A surface that mixes hydrocarbon with charge sets a binder two tasks: to cover the nonpolar side chains closely, and to leave the charged ones either paired or in water. The site considered here, on a DUF937 domain-containing protein from Noviherbaspirillum, poses that problem with leucine-rich helices and loops interspersed with arginines and aspartates.

Target sequence: MSRENDVSALLQQYAAETGVRSVQKVEQDFVEVAQQVPSETLTHGLSEAIHSDQTPSFGQMVGESFERGDSRQRAGMLKELLDAAGPAAARPLIDNGVLPAAPDHPETTGLVDSELAGRLQSSLVEQLAYEAAQENPSVIDRMSSLYAEDPELGKTLGGVALSVALGKMAEKR

Starting binder, a two-helix minibinder: MRRKLTEEEIQEIEDEIVMHEILLDHFREVYRAWRREGQSEEDLRKARDLIRWHKREIERLERILEEDRQ

This is the structural model for those sequences.
């Protein structure tokens, strides 16, 4: 009995698009595979999925992932996106409300980060990711690596993206 | 006053400071680029307001950490 064959068999199921799976099952499979394959393999599968026509846009996936991440994960994502986008990111961030909604009276808020995170909504991060990819397409590979190194964050990319990525990994020997 | 912050609360504050520092550095670069490009005074003011906001938040959060250490 070989556990190596268990992972390979699972990936082949995703490549063949057989079976009906809940989002929770896909997320569990992704995390399990991430624990058993090299990070570089996972990065490649994620990058291929993002470049394919089978997934939601890069911006949509990053925006949803940002909403679900904790503060450290969000900071890491933001750093990569801003580095790639440079000054091109400024207009949407400034015009679409990076500023706190109630700057005069934050007296009831113990942590400003939760209000700032609320203002950096998935739609704003989606726009930022779009700009970053336009300015520096390598950001897709860098973000894929970030997700591969942190599979608990990576599973927040959504069931479709994860299913496609797992299928792409089966194609790589 | 008076309750000591947990290690988790301290880590969250430190992570928030990092996030503000990232945005502060970004908007400083924006301000310089927009100034060179001749962007409107209103746009320059918006960028400067964001720089000031993040700077104030970093200072506030650092004060919370400093007071907790005493």
């Amino acid at each position: 009995m070989s556990r190596e064959n268990d992972v390979s068999a699972l990936l082949q199921q995703y490549a063949a698009e057989t079976g009906v799976r809940s989002v929770q099952k896909v997320e569990q499979d992704f995390v399990e595979v991430a624990q058993q394959v090299p990070s570089e393999t996972l990065t490649h599968g994620l990058s291929e999925a993002i470049h394919s026509d089978q997934t939601p846009s890069f911006g949509q996936m990053v925006g949803e992932s940002f909403e679900r991440g904790d503060s450290r994960q969000r900071a890491g994502m933001l750093k990569e996106l801003l580095d790639a986008a440079g000054p091109a990111a400024a207009r949407p961030l400034i015009d679409n409300g990076v500023l706190p909604a109630a700057p005069d009276h934050p007296e009831t808020t113990g942590l400003v980060d939760s209000e700032l995170a609320g203002r950096l909504q998935s739609s704003l991060v989606e726009q930022l990711a779009y700009e970053a990819a336009q300015e520096n397409p390598s950001v897709i590979d860098r973000m894929s690596s970030l997700y591969a190194e942190d599979p608990e964050l990576g599973k927040t990319l959504g069931g479709v993206a994860l299913s496609v990525a797992l299928g792409k990994m089966a194609e790589k020997r | 006053m008076r309750r000591k912050l947990t290690e988790e609360e301290i880590q969250e504050i430190e992570d928030e400071i990092v996030m503000h520092e990232i945005l502060l550095d970004h908007f400083r670069e924006v301000y310089r680029a927009w100034r060179r490009e001749g962007q409107s005074e209103e746009d320059l003011r918006k960028a400067r307001d964001l720089i000031r906001w993040h700077k104030r938040e970093i200072e506030r959060l650092e004060r919370i950490l400093e007071e907790d250490r005493q």

Every structure and outcome below is a computed prediction, not an experimental finding. Each design edits the best binder so far, called the working design. Residues numbered above 70 belong to the target, and the others named belong to the binder.

## Design 1: Met19Trp/Arg60His

Met19, on the binder's first helix, rests against the target's Arg74 and Ala75; Arg60, on the second, grazes Gly110 and Val112. With these edits, the predicted hold on the target loosens sharply. No reliable bound structure emerges. A rigid indole may not fit where flexible methionine does, though the histidine could also contribute.

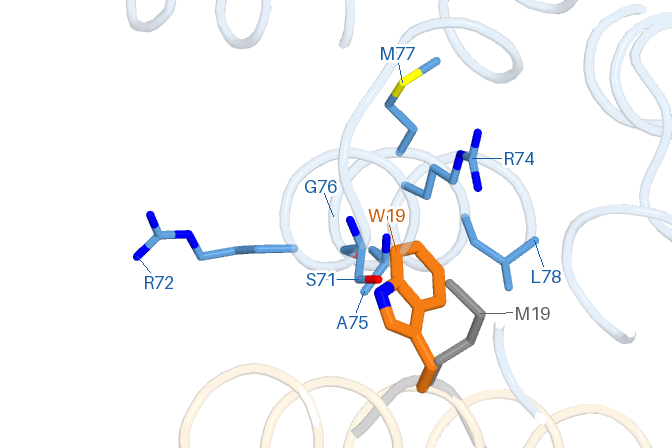
Met19Trp overlaid on the earlier pose near Arg74 and Ala75, with the old side chain gray, the new one orange and target residues blue. Each close-up shows one of several predicted models, with close polar atoms joined by dashes; only those that persist from model to model count as bonds in the text.

## Design 2: Phe27Trp/Leu50Ile

The binder's Phe27 meets Leu93 and Ile94, while Leu50 reaches Ile94 and Leu99 from the other helix. Once both are replaced, the binder is expected to grip more loosely than the working design. Its placement becomes uncertain. The edits preserve hydrophobicity, so shape is the likelier difficulty.

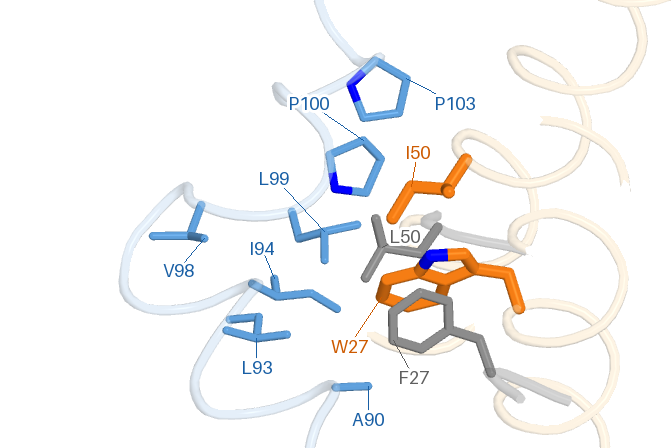
Phe27Trp/Leu50Ile beside the target's Leu93, Ile94 and Leu99.

## Design 3: Ile22Tyr/Lys46Arg

Ile22 lies against the target's Ala75 and Lys79, and Lys46 against Ile94. Compared with the working design, this variant ranks far lower for predicted binding. The model cannot place it dependably. Tyrosine may be too large to sit against this target helix, although its effect cannot be separated from arginine's.

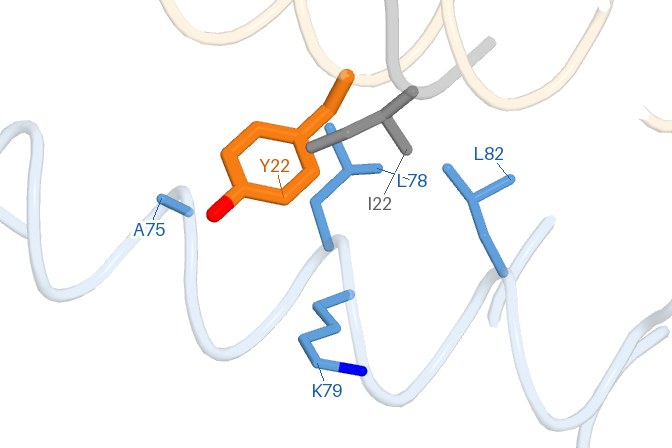
Ile22Tyr with the target's Ala75, Leu78, Lys79 and Leu82.

## Design 4: Ala33Asn/Asp43Val

Ala33 touches the target's Pro87, and Asp43 forms a salt bridge with Arg91. In a word, the prediction is worse. The binding geometry is unresolved, but valine cannot pair with arginine, and asparagine brings a polar amide to a nonpolar contact. Either could be costly.

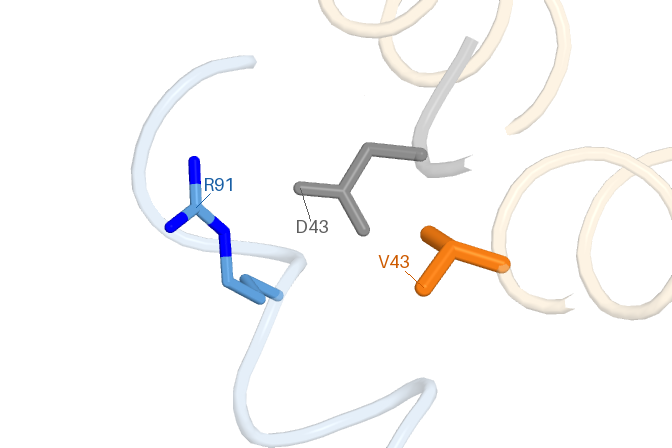
Asp43Val opposite the target's Arg91.

## Design 5: Ile22Leu/Arg60Lys

Here Ile22, beside Ala75 and Lys79, changes together with Arg60, which only skims the target. The computed effect on binding is strongly negative, and no trustworthy complex results. Lysine retains the charge at a marginal contact, so suspicion falls on leucine, whose branch lies farther from the backbone than isoleucine's.

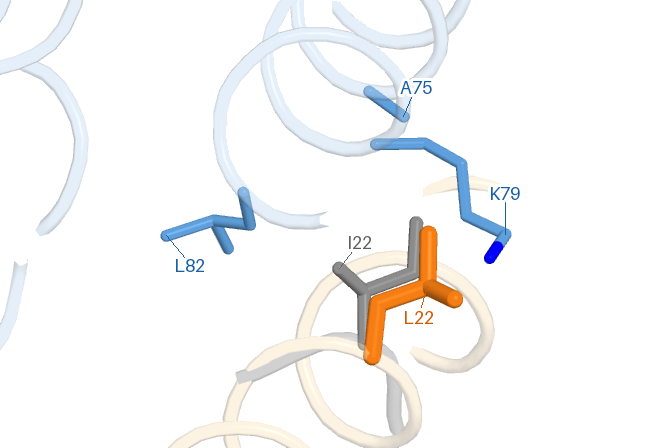
Ile22Leu superimposed on the earlier pose, near the target's Ala75, Lys79 and Leu82.

## Design 6: Trp34Tyr/Glu57Phe

Trp34 covers the target's Ala90, Arg91 and Ile94; Glu57 brushes Val112. For predicted binding, these edits put the binder about on par with the working design. The binder shifts, Tyr34 hydrogen-bonds to Arg91, and Phe57 grazes Pro103 and Glu115. The new bond may offset lost nonpolar contact. Neither edit is kept.

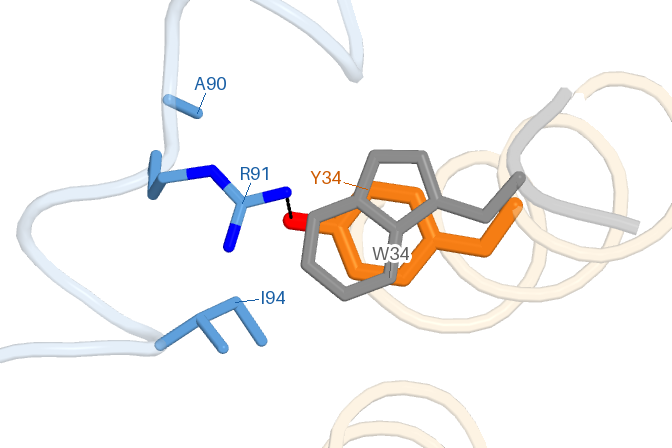
Trp34Tyr beside the target's Ala90, Arg91 and Ile94.

## Design 7: Ile22Val/Leu50Ala

Ile22 contacts Ala75 and Lys79, and Leu50 contacts Ile94 and Leu99. With both shortened, the modelled hold tightens greatly, and this becomes the working design.

The binder settles into a new position. Val22 meets Leu78 and Lys79, Ala50 keeps Leu99, and the binder's His20 and Leu23 now reach the target's Leu116. Less bulk probably lets the helices seat better, though the credit belongs to the pair.

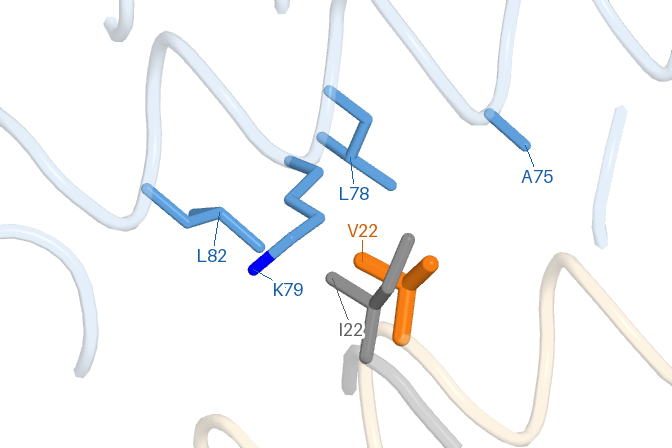
Ile22Val among the target's Ala75, Leu78, Lys79 and Leu82.

## Design 8: Asp15Gly/Glu29Lys

Asp15 now rests against the target's Ser71, while Glu29 has no consistent partner. Once these edits are made, the binder is predicted to grip more tightly, and both are carried forward.

Gly15 and Lys29 make only glancing contacts, the latter with Asp83. However, the binder's Glu12 gains hydrogen bonds to Ser71, and Glu14 a salt bridge with Arg72. Removing the aspartate may let these neighbours approach, while lysine may suit the nearby acid.

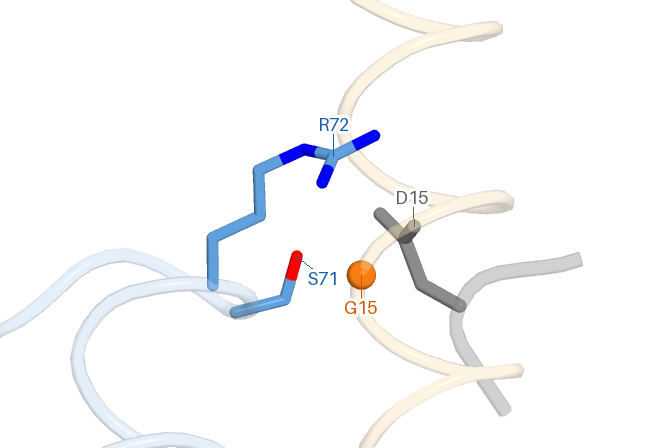
Asp15Gly next to the target's Ser71 and Arg72.

## Design 9: Leu23Met/Ala50Leu

Leu23 nestles among the target's Leu78, Leu82 and Leu116, and Ala50 touches Leu99. Set against the working design, the variant ranks much lower in predicted binding. It finds no credible placement. Restoring leucine at 50 may obstruct the new seating, and methionine may fill the leucine cluster less well.

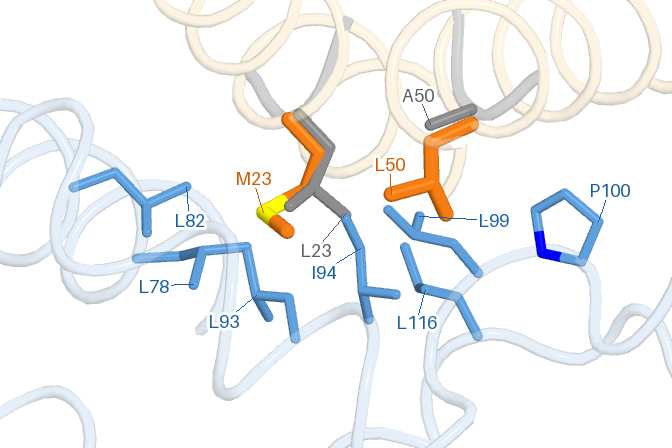
Leu23Met/Ala50Leu laid over the earlier pose, with the target's Leu78, Leu82, Leu99 and Leu116.

## Design 10: Val30Glu/Ala50Tyr/Arg52Glu

Val30 contacts the target's Ala90 and Ala50 its Leu99; Arg52 has no lasting contact. The forecast, in brief, is much worse. With the complex unresolved, plausible causes include a carboxylate facing nonpolar Ala90 and a large ring crowding Leu99.

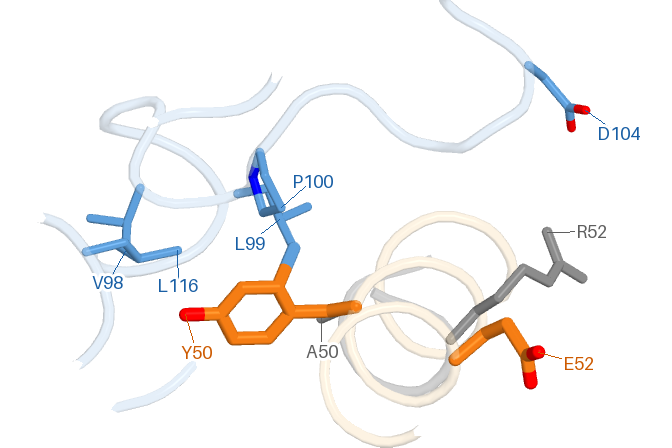
Ala50Tyr/Arg52Glu near the target's Val98, Leu99, Pro100 and Asp104.

## Design 11: Phe27Gly/Arg56Lys

Phe27 lies over the target's Leu93 and Ile94, and Arg56 pairs with Asp104. The predicted effect on binding is heavily negative. Neither replacement keeps a stable contact; the binder's Leu23 also loses Leu82, and Trp53 loses Val98 and Pro100. Removing the ring probably leaves a gap and weakens the helix, with the lost salt bridge adding to the cost.

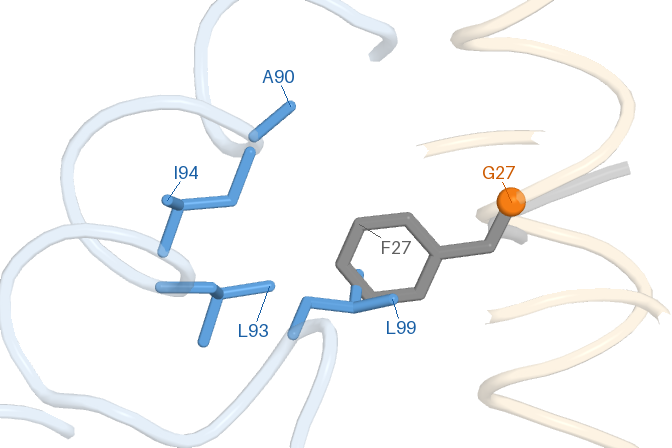
Phe27Gly facing the target's Ala90, Leu93, Ile94 and Leu99.

## Design 12: Phe27Pro/Ala50Ile/His54Glu

Phe27 engages Leu93 and Ile94, Ala50 engages Leu99, and His54 has no regular target partner. In modelled binding, the edits leave the binder far inferior to the working design. None of the new residues holds a contact, and the binder shifts, losing interactions with Ser71 and Leu116. Proline likely distorts the first helix, and isoleucine may be too bulky at 50.

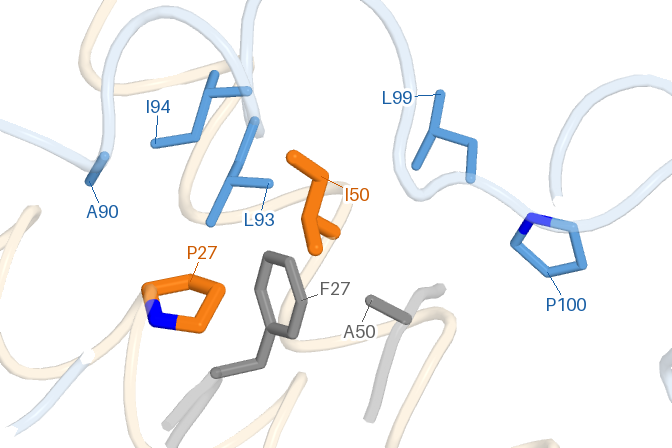
Phe27Pro/Ala50Ile with the target's Leu93, Ile94 and Leu99.

## Design 13: Glu16Ile/Val18Ala/Trp53Tyr

Glu16 grazes the target's Ser71, Val18 touches Ala75, and Trp53 spans Val98, Leu99 and Pro100. With these edits, the predicted hold tightens, and all three enter the working design.

Tyr53 keeps Leu99 and Pro100 and adds a hydrogen bond to Arg119. Ile16 and Ala18 touch the target only lightly, and Ala33 loses Pro87. Tyrosine's combination of ring and hydroxyl is an attractive explanation, but it is not tested alone.

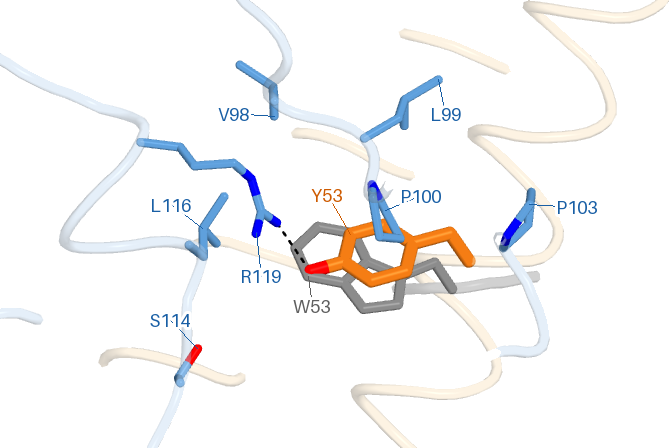
Trp53Tyr beside the target's Leu99, Pro100 and Arg119.

## Design 14: Ala50Val/Ile64Trp

Ala50 sits against the target's Leu99, and Ile64 skims Leu111. After these edits, the binder is expected to grip about as tightly as the working design, which stays unchanged. Val50 adds Val98, the binder's His54 hydrogen-bonds to that residue's backbone, and Trp64 remains peripheral. Position 50 apparently has room for valine; why the added contacts bring no gain is unclear.

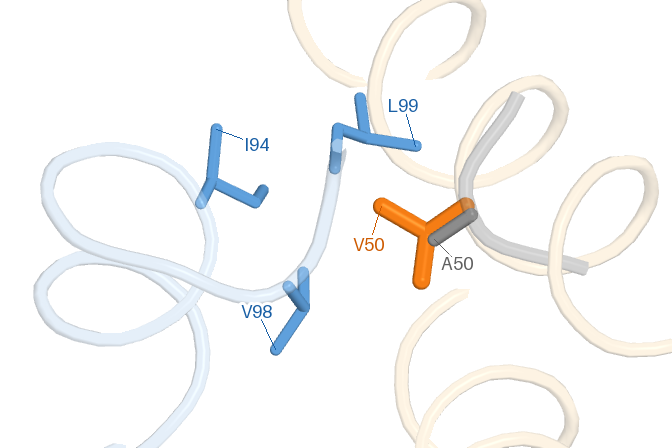
Ala50Val near the target's Ile94, Val98 and Leu99.

## Design 15: Leu23Lys/Asp43Gln/Arg56Tyr

Leu23 now contacts the target's Leu78, Leu93 and Leu116, Asp43 pairs with Arg91, and Arg56 brushes Pro103 and Asp104. Relative to the working design, this variant ranks far lower for computed binding. No dependable structure emerges. Burying a charge among leucines is probably expensive, and glutamine also forfeits the salt bridge.

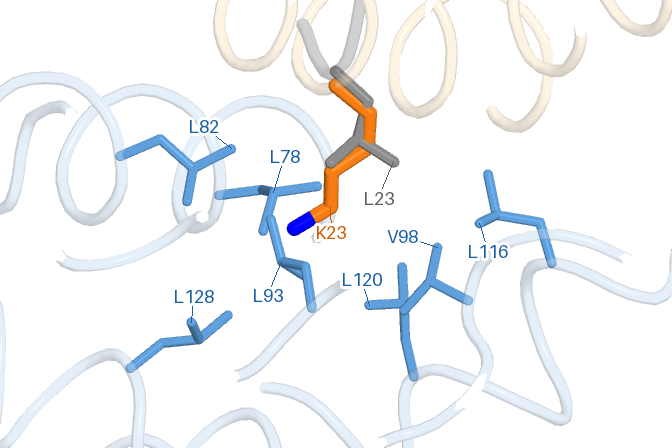
Leu23Lys overlaid on the earlier pose, among the target's Leu78, Leu93 and Leu116.

## Design 16: Ile16Trp/Leu23Lys

Ile16 lightly touches the target's Ser71 and Val112, while Leu23 occupies the leucine cluster. The prediction, put simply, is far worse, and the placement is again uncertain. Lysine at 23 has now accompanied large losses with different partners, which strengthens the case against it without clearing the tryptophan.

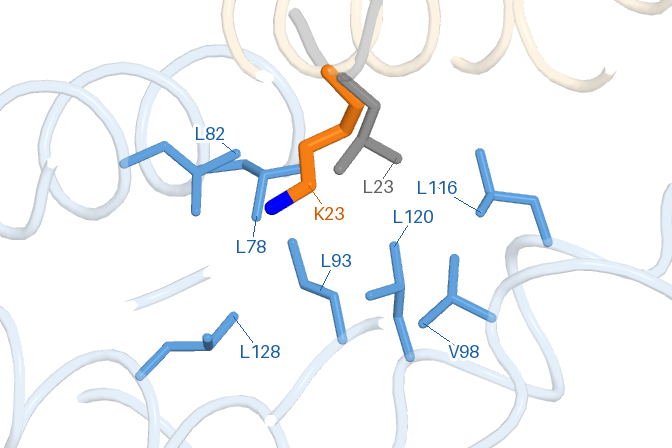
Leu23Lys superimposed on the earlier pose, near the target's Leu78, Leu82, Leu93 and Leu116.

## What the target asks of a binder

The best binder overall is design 13, carrying Asp15Gly/Glu16Ile/Val18Ala/Ile22Val/Glu29Lys/Leu50Ala/Trp53Tyr. Its predicted binding is far better than the starting binder's, and its interface is modelled with confidence.

Final sequence: MRRKLTEEEIQEIEGIIAMHEVLLDHFRKVYRAWRREGQSEEDLRKARDAIRYHKREIERLERILEEDRQ

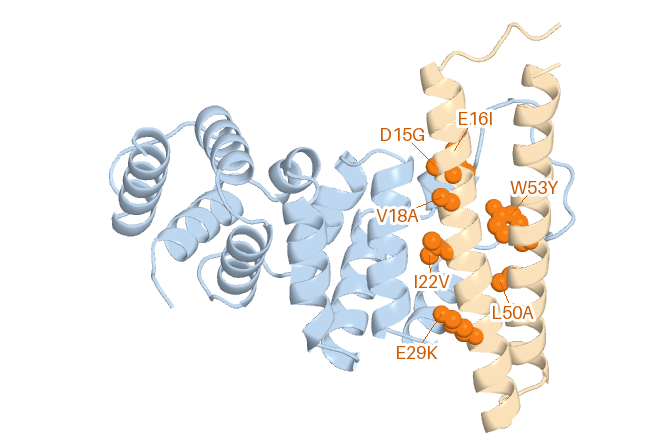
The final complex, with the target pale blue, the binder pale orange and side chains that differ from the start as orange spheres.

The predictions favor a nonpolar stripe along the binder's first helix: Met19 against the target's Arg74 and Ala75, Leu23 among Leu78, Leu93 and Leu116, Phe27 over Leu93 and Ile94, and Val30 against Ala90. An aromatic residue at 34 continues it. Beside this stripe they favor small side chains, with valine at 22 and alanine or valine at 50.

Around the edges, the favored design pairs its Glu12 with the target's Ser71, Asp43 with Arg91, and Tyr53 with Arg119, the tyrosine ring also covering Leu99 and Pro100.

The predictions argue against charge at 23 or 30, glycine or proline at 27, extra bulk at 19, 22, 27 or 50, and loss of the acid at 43. Because the edits always come in groups, these preferences are inferences, but together they suggest that this site rewards close fit more than side-chain size.